The binder covers a patch of cytokinin riboside 5'-monophosphate phosphoribohydrolase where phenylalanines and a methionine lie among charged, mostly acidic, side chains from helices and loops.

The target sequence is: MNITVYLGASVGNDPAFLPAVQELGNWIGANGHALVYGGSKSGLMGALADSVLEAGGHVTGVEPSFFIEAEFQHDGIDDLIVTSDMAERKAKMIELGDAFIAFPGGTGTLEEIAEVMSAVSLGHLSSPCILYNLDGYYNDLKALLGHMIDKGLSSPRRQHGIYFADDLREIASIING

The starting design, a 63-residue minibinder, is: MTYEEERQYKQKQAKKLTEFLAEFTAQYNYYKNRDAEKARRASENWTYMADALINVQEDLEKM

Predicted starting complex, target first:
């Protein structure tokens, strides 16, 4: 299964992030899955890709040409897809994925997973959309999605296929499930 | 990579991103009254590169 993971290039300041992203990468590679990600060698993105590779997994990166020219790309991954802009990068990452995971990240990560959530809501995508709720990172987003339903601006049916997983065991259950 | 090699690498990234920000600013200004879709894409790309530059600069400040 191709798993698209959205995450930031920074390591952040929570010491739990690095071990968690490395555990995720190891799980992807060791269980015969493949990674699709943004293609960067830095921070949590680099740590994820390195962990998948170390576990024998396949890694595809998707980078716009200007990030290649700025030398952001990971030179050790199996495939690098170069796009002409960010719009094409986002579309390609969705196209390639059979499942989608948002690791804790910033507003860019939020934008990316929200696009997947919107596609799920519209029935354009039937793939699982998983928020990795490490230590409750996405609790406020989960509450907001609930408020959308409570106020009649969404429904349980429109949010079917959006999951909040507290740990890797739950992620594995959703993906295998 | 050594500390000094990593620092020089990040400095090079910041310089390249600064050049791209100027380029996409010019593209936006050229297209804003000519092609709304190209102007929108230039603005979007600018935003992502600005975010990347901020992140690189923050990393350099910590080194």
């Amino acid at each position: 299964m191709n798993i698209t993971v959205y995450l930031g290039a920074s390591v952040g300041n929570d010491p739990a992030f690095l071990p968690a992203v490395q555990e995720l990468g190891n799980w992807i590679g060791a269980n015969g899955h493949a990674l699709v990600y943004g293609g960067s060698k830095s921070g949590l993105m680099g740590a994820l890709a390195d962990s998948v590779l170390e576990a024998g997994g396949h890694v595809t990166g998707v980078e716009p040409s200007f990030f290649i020219e700025a030398e952001f790309q990971h030179d050790g991954i199996d495939d690098l897809i170069v796009t002409s802009d960010m719009a094409e990068r986002k579309a390609k990452m969705i196209e390639l994925g059979d499942a989608f995971i948002a690791f804790p990240g910033g507003t860019g990560t939020l934008e990316e997973i929200a696009e997947v959530m919107s596609a799920v809501s519209l029935g354009h995508l039937s793939s699982p959309c998983i928020l990795y709720n490490l230590d409750g990172y996405y609790n406020d987003l989960k509450a907001l999605l609930g408020h959308m339903i409570d106020k009649g601006l969404s429904s349980p049916r429109r949010q079917h296929g959006i999951y909040f997983a507290d740990d890797l065991r739950e992620i594995a259950s959703i993906i295998n499930g | 990579m050594t500390y000094e090699e990593e620092r020089q690498y990040k400095q090079k990234q910041a310089k390249k991103l600064t050049e791209f920000l100027a380029e996409f600013t010019a593209q936006y200004n050229y297209y804003k009254n000519r092609d709304a879709e190209k102007a929108r894409r230039a603005s979007e790309n600018w935003t992502y590169m600005a975010d990347a530059l901020i992140n690189v600069q923050e990393d350099l400040e910590k080194m």

All structures and outcomes here are computed predictions, not measurements from the bench. Two binder helices meet the target: the first runs along the stretch from Phe66 to Phe72, while the second shares those phenylalanines and reaches across to Asp85, Met86 and Lys90. Each swap is made in the binder and judged against the current lead, initially the starting design.

The first trial, p.Gln13Asn, shortens a first-helix glutamine that hydrogen-bonds to the target backbone at Ala70 and Glu71 and rests against Phe72. The swap is predicted to be deleterious. The binder can no longer be placed reliably, perhaps because the shorter amide cannot reach that backbone.

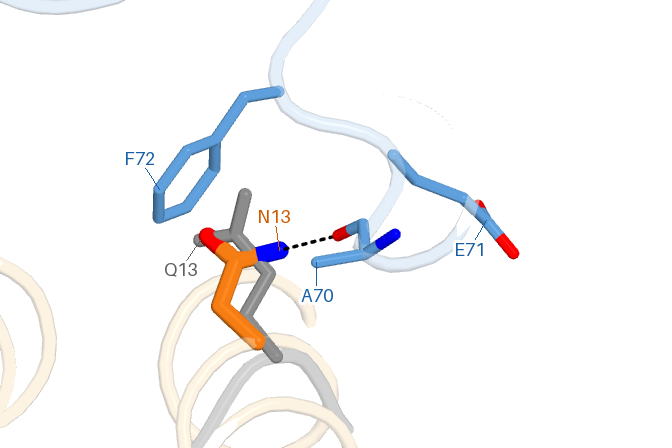
The p.Gln13Asn swap, with the old side chain gray, the new one orange, and target Ala70, Glu71 and Phe72 blue. Here and below, any dashes link polar atoms that lie close in one sampled model; only those that persist from model to model count as bonds in the text.

On the second helix, p.Tyr48Ser removes a ring that lies against target Met86 and hydrogen-bonds to Glu111. The predicted effect is neutral, so tyrosine stays. Serine still touches Met86, and binder Glu44 now does too, which may offset the lost bond.

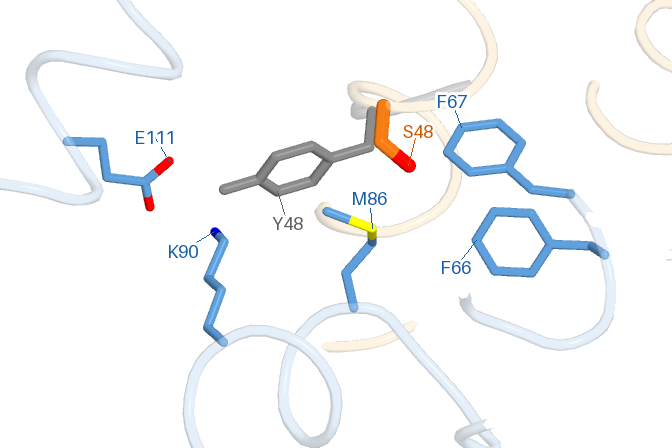
Binder p.Tyr48Ser with target Met86, Lys90 and Glu111.

Next, p.Glu44Arg reverses a second-helix charge that pairs with target Lys90 but sits close to the like-charged Glu111. This is a poorer predicted binder, with no dependable placement. Repulsion from Lys90 may outweigh any attraction to Glu111.

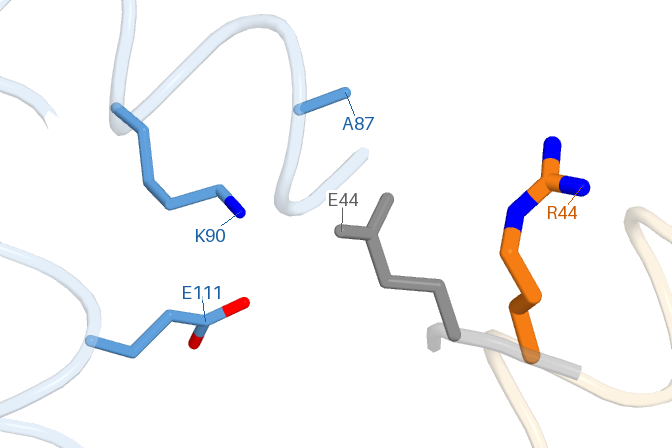
Target Ala87, Lys90 and Glu111 around p.Glu44Arg.

With p.Gln13Ile, a branched hydrocarbon replaces the amide that bonds to the target's Ala70 and Glu71 backbone. It is predicted to be deleterious, and the docking becomes uncertain. Isoleucine might suit nearby Phe72, but its side chain cannot make hydrogen bonds.

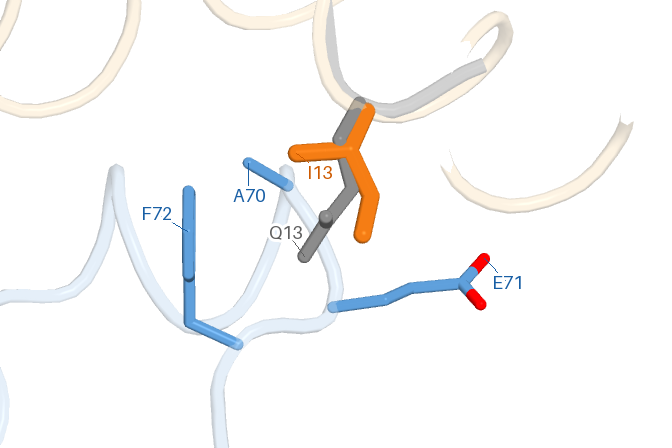
The p.Gln13Ile variant laid onto the earlier design's pose, with target Ala70, Glu71 and Phe72.

The swap p.Tyr48Asp puts an acid where tyrosine meets target Met86 and Glu111. A poorer predicted binder results, without a trustworthy pose. Since serine is tolerated, the likely trouble is negative charge near Glu111 rather than loss of the ring.

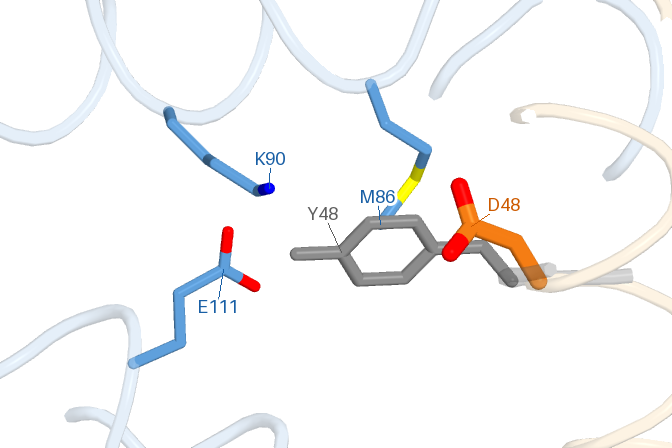
Binder p.Tyr48Asp beside target Met86, Lys90 and Glu111.

In the first helix, p.Tyr9Lys replaces a residue that leans on target Lys41 and hydrogen-bonds both to it and to the Glu71 backbone. The prediction is neutral, and the swap is not kept. Lysine loses those contacts and brings like charge near Lys41, suggesting that the tyrosine's bonds contribute little overall.

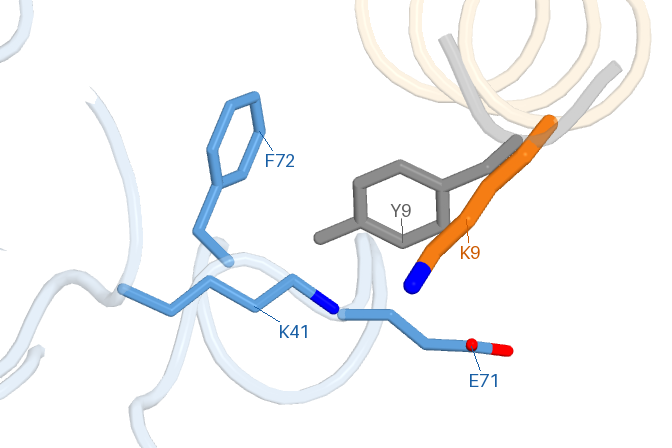
The p.Tyr9Lys site with target Lys41, Glu71 and Phe72.

Toward the end of the second helix, p.Val56Trp enlarges a valine that sits against target Phe72. This is predicted to be deleterious. No clear binding arrangement emerges, possibly because the indole is too large for the space.

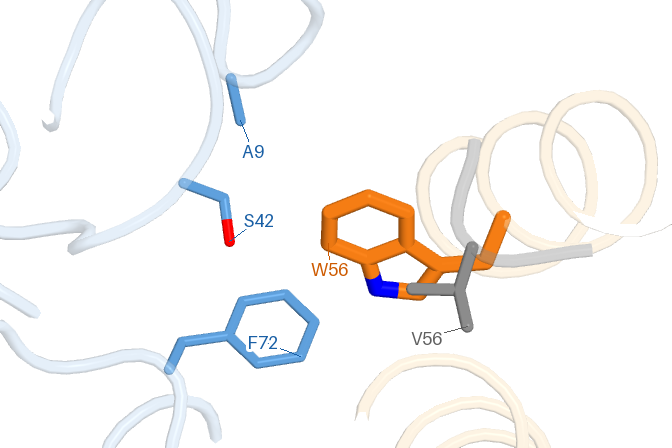
Target Ala9, Ser42 and Phe72 around p.Val56Trp.

At the same contact with target Phe72, p.Val56Ile adds a single carbon. Predicted binding is essentially unchanged, and valine stays. Isoleucine touches the same ring, so there seems to be a little spare room but no reward for filling it.

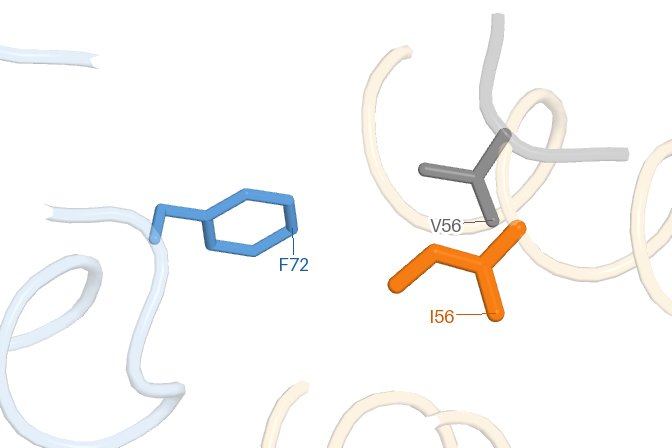
Binder p.Val56Ile beside target Phe72.

The p.Glu44Met trial removes the acid that pairs with target Lys90 and lies near Glu111. It is predicted to be neutral and is not carried forward. Methionine settles against target Met86 and Ala87; that packing, with relief of the repulsion, plausibly balances the lost salt bridge.

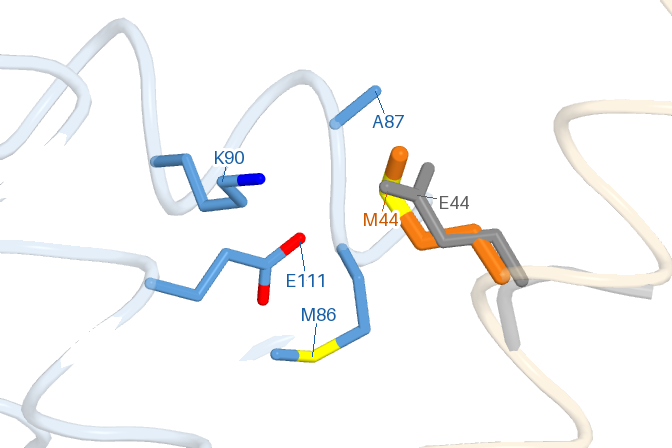
The p.Glu44Met site with target Met86, Ala87, Lys90 and Glu111.

Then p.Ala52Leu adds bulk where a second-helix methyl group meets target Phe67. The variant is a poorer predicted binder whose position on the target is unresolved. The helix probably approaches too closely here to accommodate leucine.

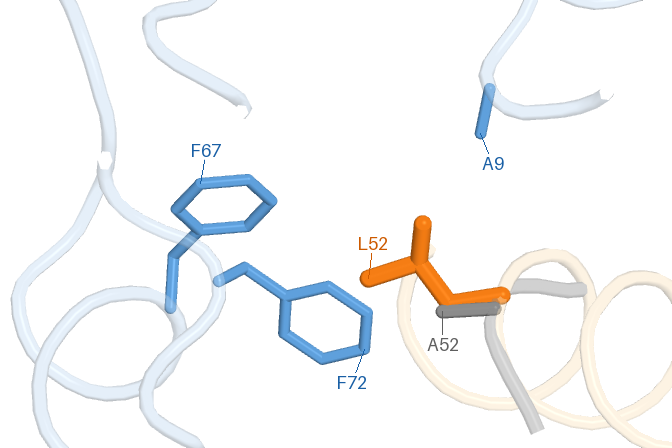
Target Ala9, Phe67 and Phe72 around p.Ala52Leu.

Back on the first helix, p.Lys12Arg changes the basic partner in a salt bridge with target Glu71. It is predicted to be strongly beneficial, and this variant becomes the current lead. Arginine makes the same bridge, so the contacts alone do not explain the gain, though its flat guanidinium may engage the carboxylate with better geometry.

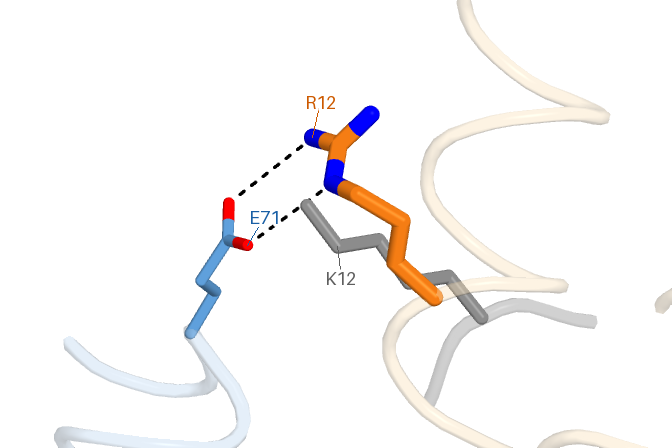
Binder p.Lys12Arg beside target Glu71.

One turn along, p.Lys16Phe replaces a lysine lying across target Glu69 and Ala70. Against the Arg12 lead, this is a far poorer predicted binder. Phenylalanine touches the same residues, so the cost may come from losing a flexible, positive side chain along an acidic edge.

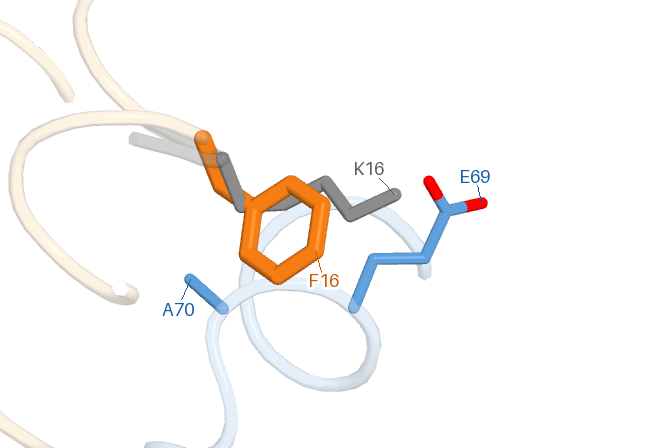
The p.Lys16Phe site with target Glu69 and Ala70.

Now with Arg12 present, p.Glu44Met again removes the acid near target Lys90 and Glu111. Once more the predicted effect is neutral, and glutamate stays. Methionine contacts target Met86 and Ala87 as before, apparently an even trade of charge pairing for packing.

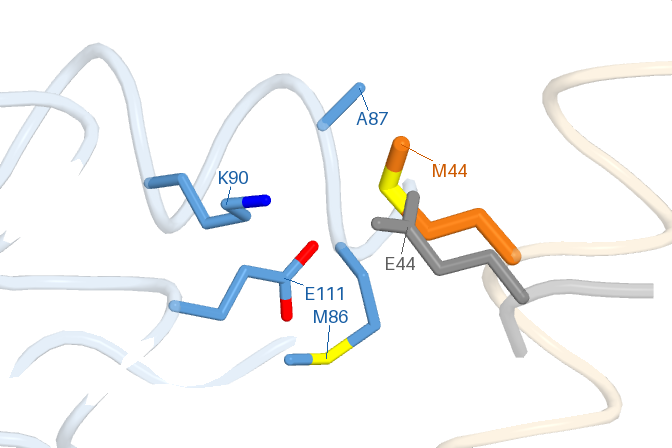
Binder p.Glu44Met among target Met86, Ala87, Lys90 and Glu111.

With p.Arg12Tyr, an uncharged aromatic replaces the arginine paired with target Glu71. The swap is predicted to be strongly deleterious. Tyrosine hydrogen-bonds to the target's Glu69 backbone and rests on Ala70 and Glu71, but these contacts seem a poor substitute for the salt bridge.

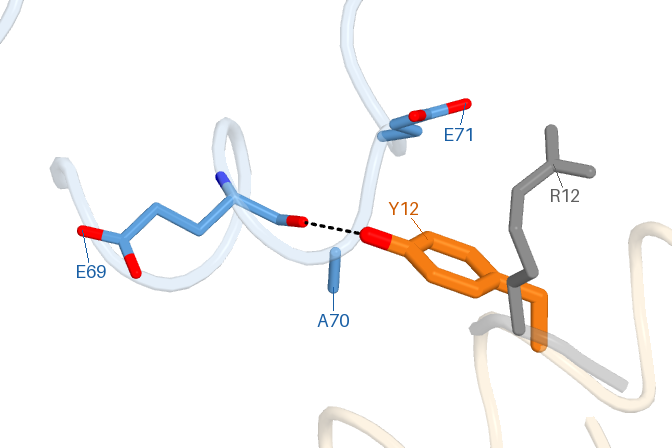
Target Glu69, Ala70 and Glu71 around p.Arg12Tyr.

On the second helix, p.Met49Phe introduces a ring where methionine touches target Phe66. This gives a much poorer predicted binder that cannot be docked with confidence. Aromatic rings often pair well, but here a rigid one probably has too little room.

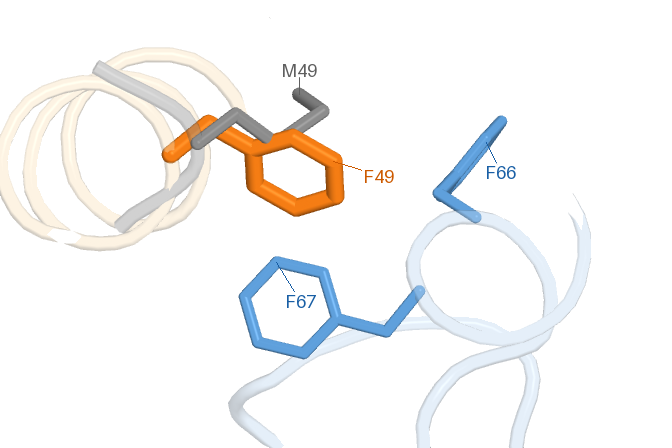
Binder p.Met49Phe with target Phe66 and Phe67.

Earlier in that helix, p.Arg41Ile replaces the arginine that forms a salt bridge with target Asp85. The change is predicted to be deleterious. Isoleucine still touches Asp85, which suggests that the complementary charge is what matters.

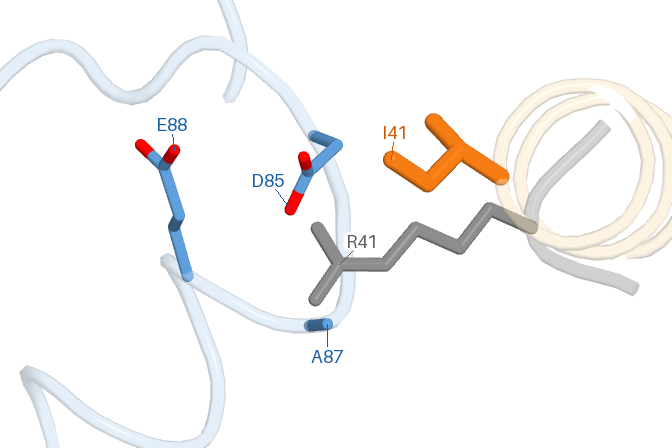
The p.Arg41Ile site with target Asp85, Ala87 and Glu88.

The p.Met49Ala trial trims the side chain facing target Phe66 to a methyl group. The result is a far better predicted binder, which takes over as the current lead. Alanine still reaches Phe66, and binder Arg41 gains a contact with target Ala87. Taken with the phenylalanine result, this suggests that less bulk lets the helix seat more comfortably.

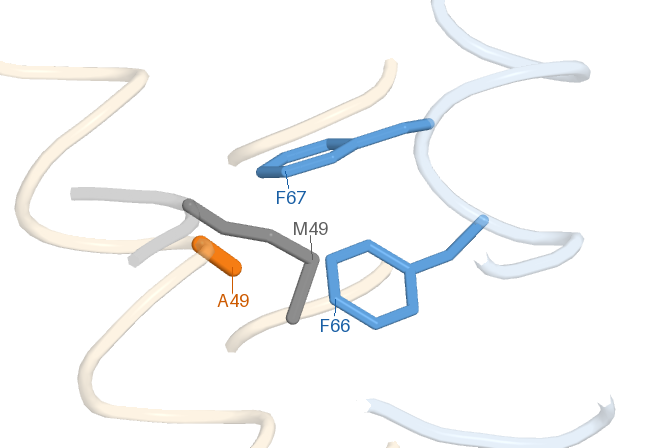
Target Phe66 and Phe67 beside p.Met49Ala.

Next comes p.Gln13Thr, at a glutamine that in this lead bonds to the target's Ala70 backbone and touches Phe72. It is predicted to be strongly deleterious, although threonine keeps both contacts. Binder Lys16 rearranges, trading its packing and salt bridge with target Glu69 for a bond to that residue's backbone and a bridge to Glu71. The cause is unclear, but all three replacements are shorter than glutamine, so reach may matter.

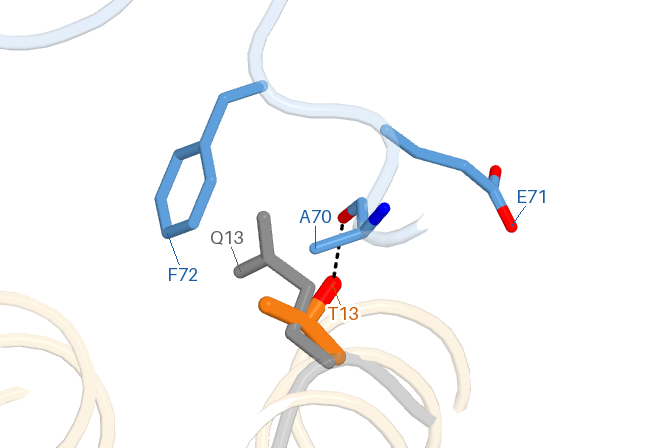
Binder p.Gln13Thr with target Ala70, Glu71 and Phe72.

The swap p.Tyr9Leu removes a tyrosine that now lies against target Lys41 and Glu71, hydrogen-bonding to the former and to the backbone of the latter. It is predicted to be beneficial and is kept. Leucine touches only Glu71, while binder Gln13 loses its bond to target Ala70 and binder Ala52 loses a contact with target Phe72. These losses do not explain the gain; leucine's preference for helices may contribute.

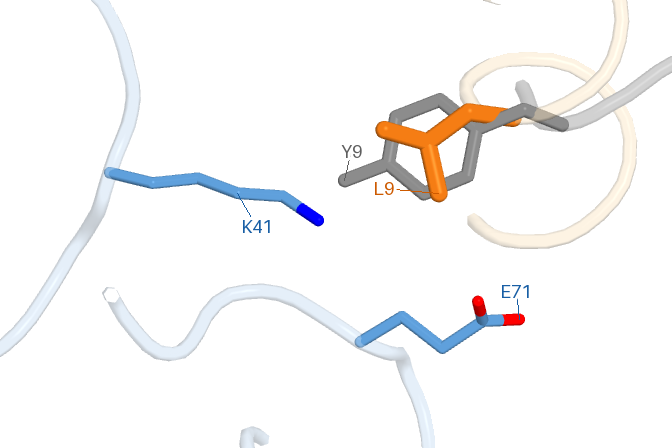
The p.Tyr9Leu site with target Lys41 and Glu71.

The best design overall combines p.Lys12Arg, p.Met49Ala and p.Tyr9Leu. It is a far better predicted binder than the start, with a confidently modelled interface.

Its sequence is: MTYEEERQLKQRQAKKLTEFLAEFTAQYNYYKNRDAEKARRASENWTYAADALINVQEDLEKM

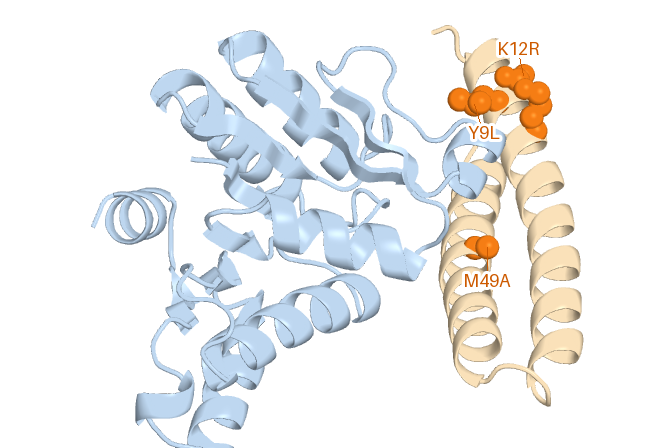
The final complex, with the target pale blue, the binder pale orange, and the changed side chains Leu9, Arg12 and Ala49 as orange spheres.

The predictions favor a binder that covers the target's Phe66, Phe67 and Phe72 without crowding them. Binder Leu17, Phe20 and Phe24 supply much of that cover, and Asn45 bonds to the target's Met86 backbone, though none of these is varied. Alongside them, the second helix does best with compact side chains: alanine at 49 and 52, and valine or isoleucine at 56.

Around this core, the predictions favor positive charge facing the target's acids, with binder Arg12 at Glu71, Lys16 at Glu69 and Arg41 at Asp85. Binder position 13 prefers glutamine, which reaches the target backbone, and position 9 prefers leucine. There is more latitude at 44, which accepts glutamate or methionine, and at 48, which accepts tyrosine or serine. The changes to avoid are large side chains at 49, 52 or 56, shorter ones at 13, loss of positive charge at 12, 16 or 41, arginine at 44 and aspartate at 48.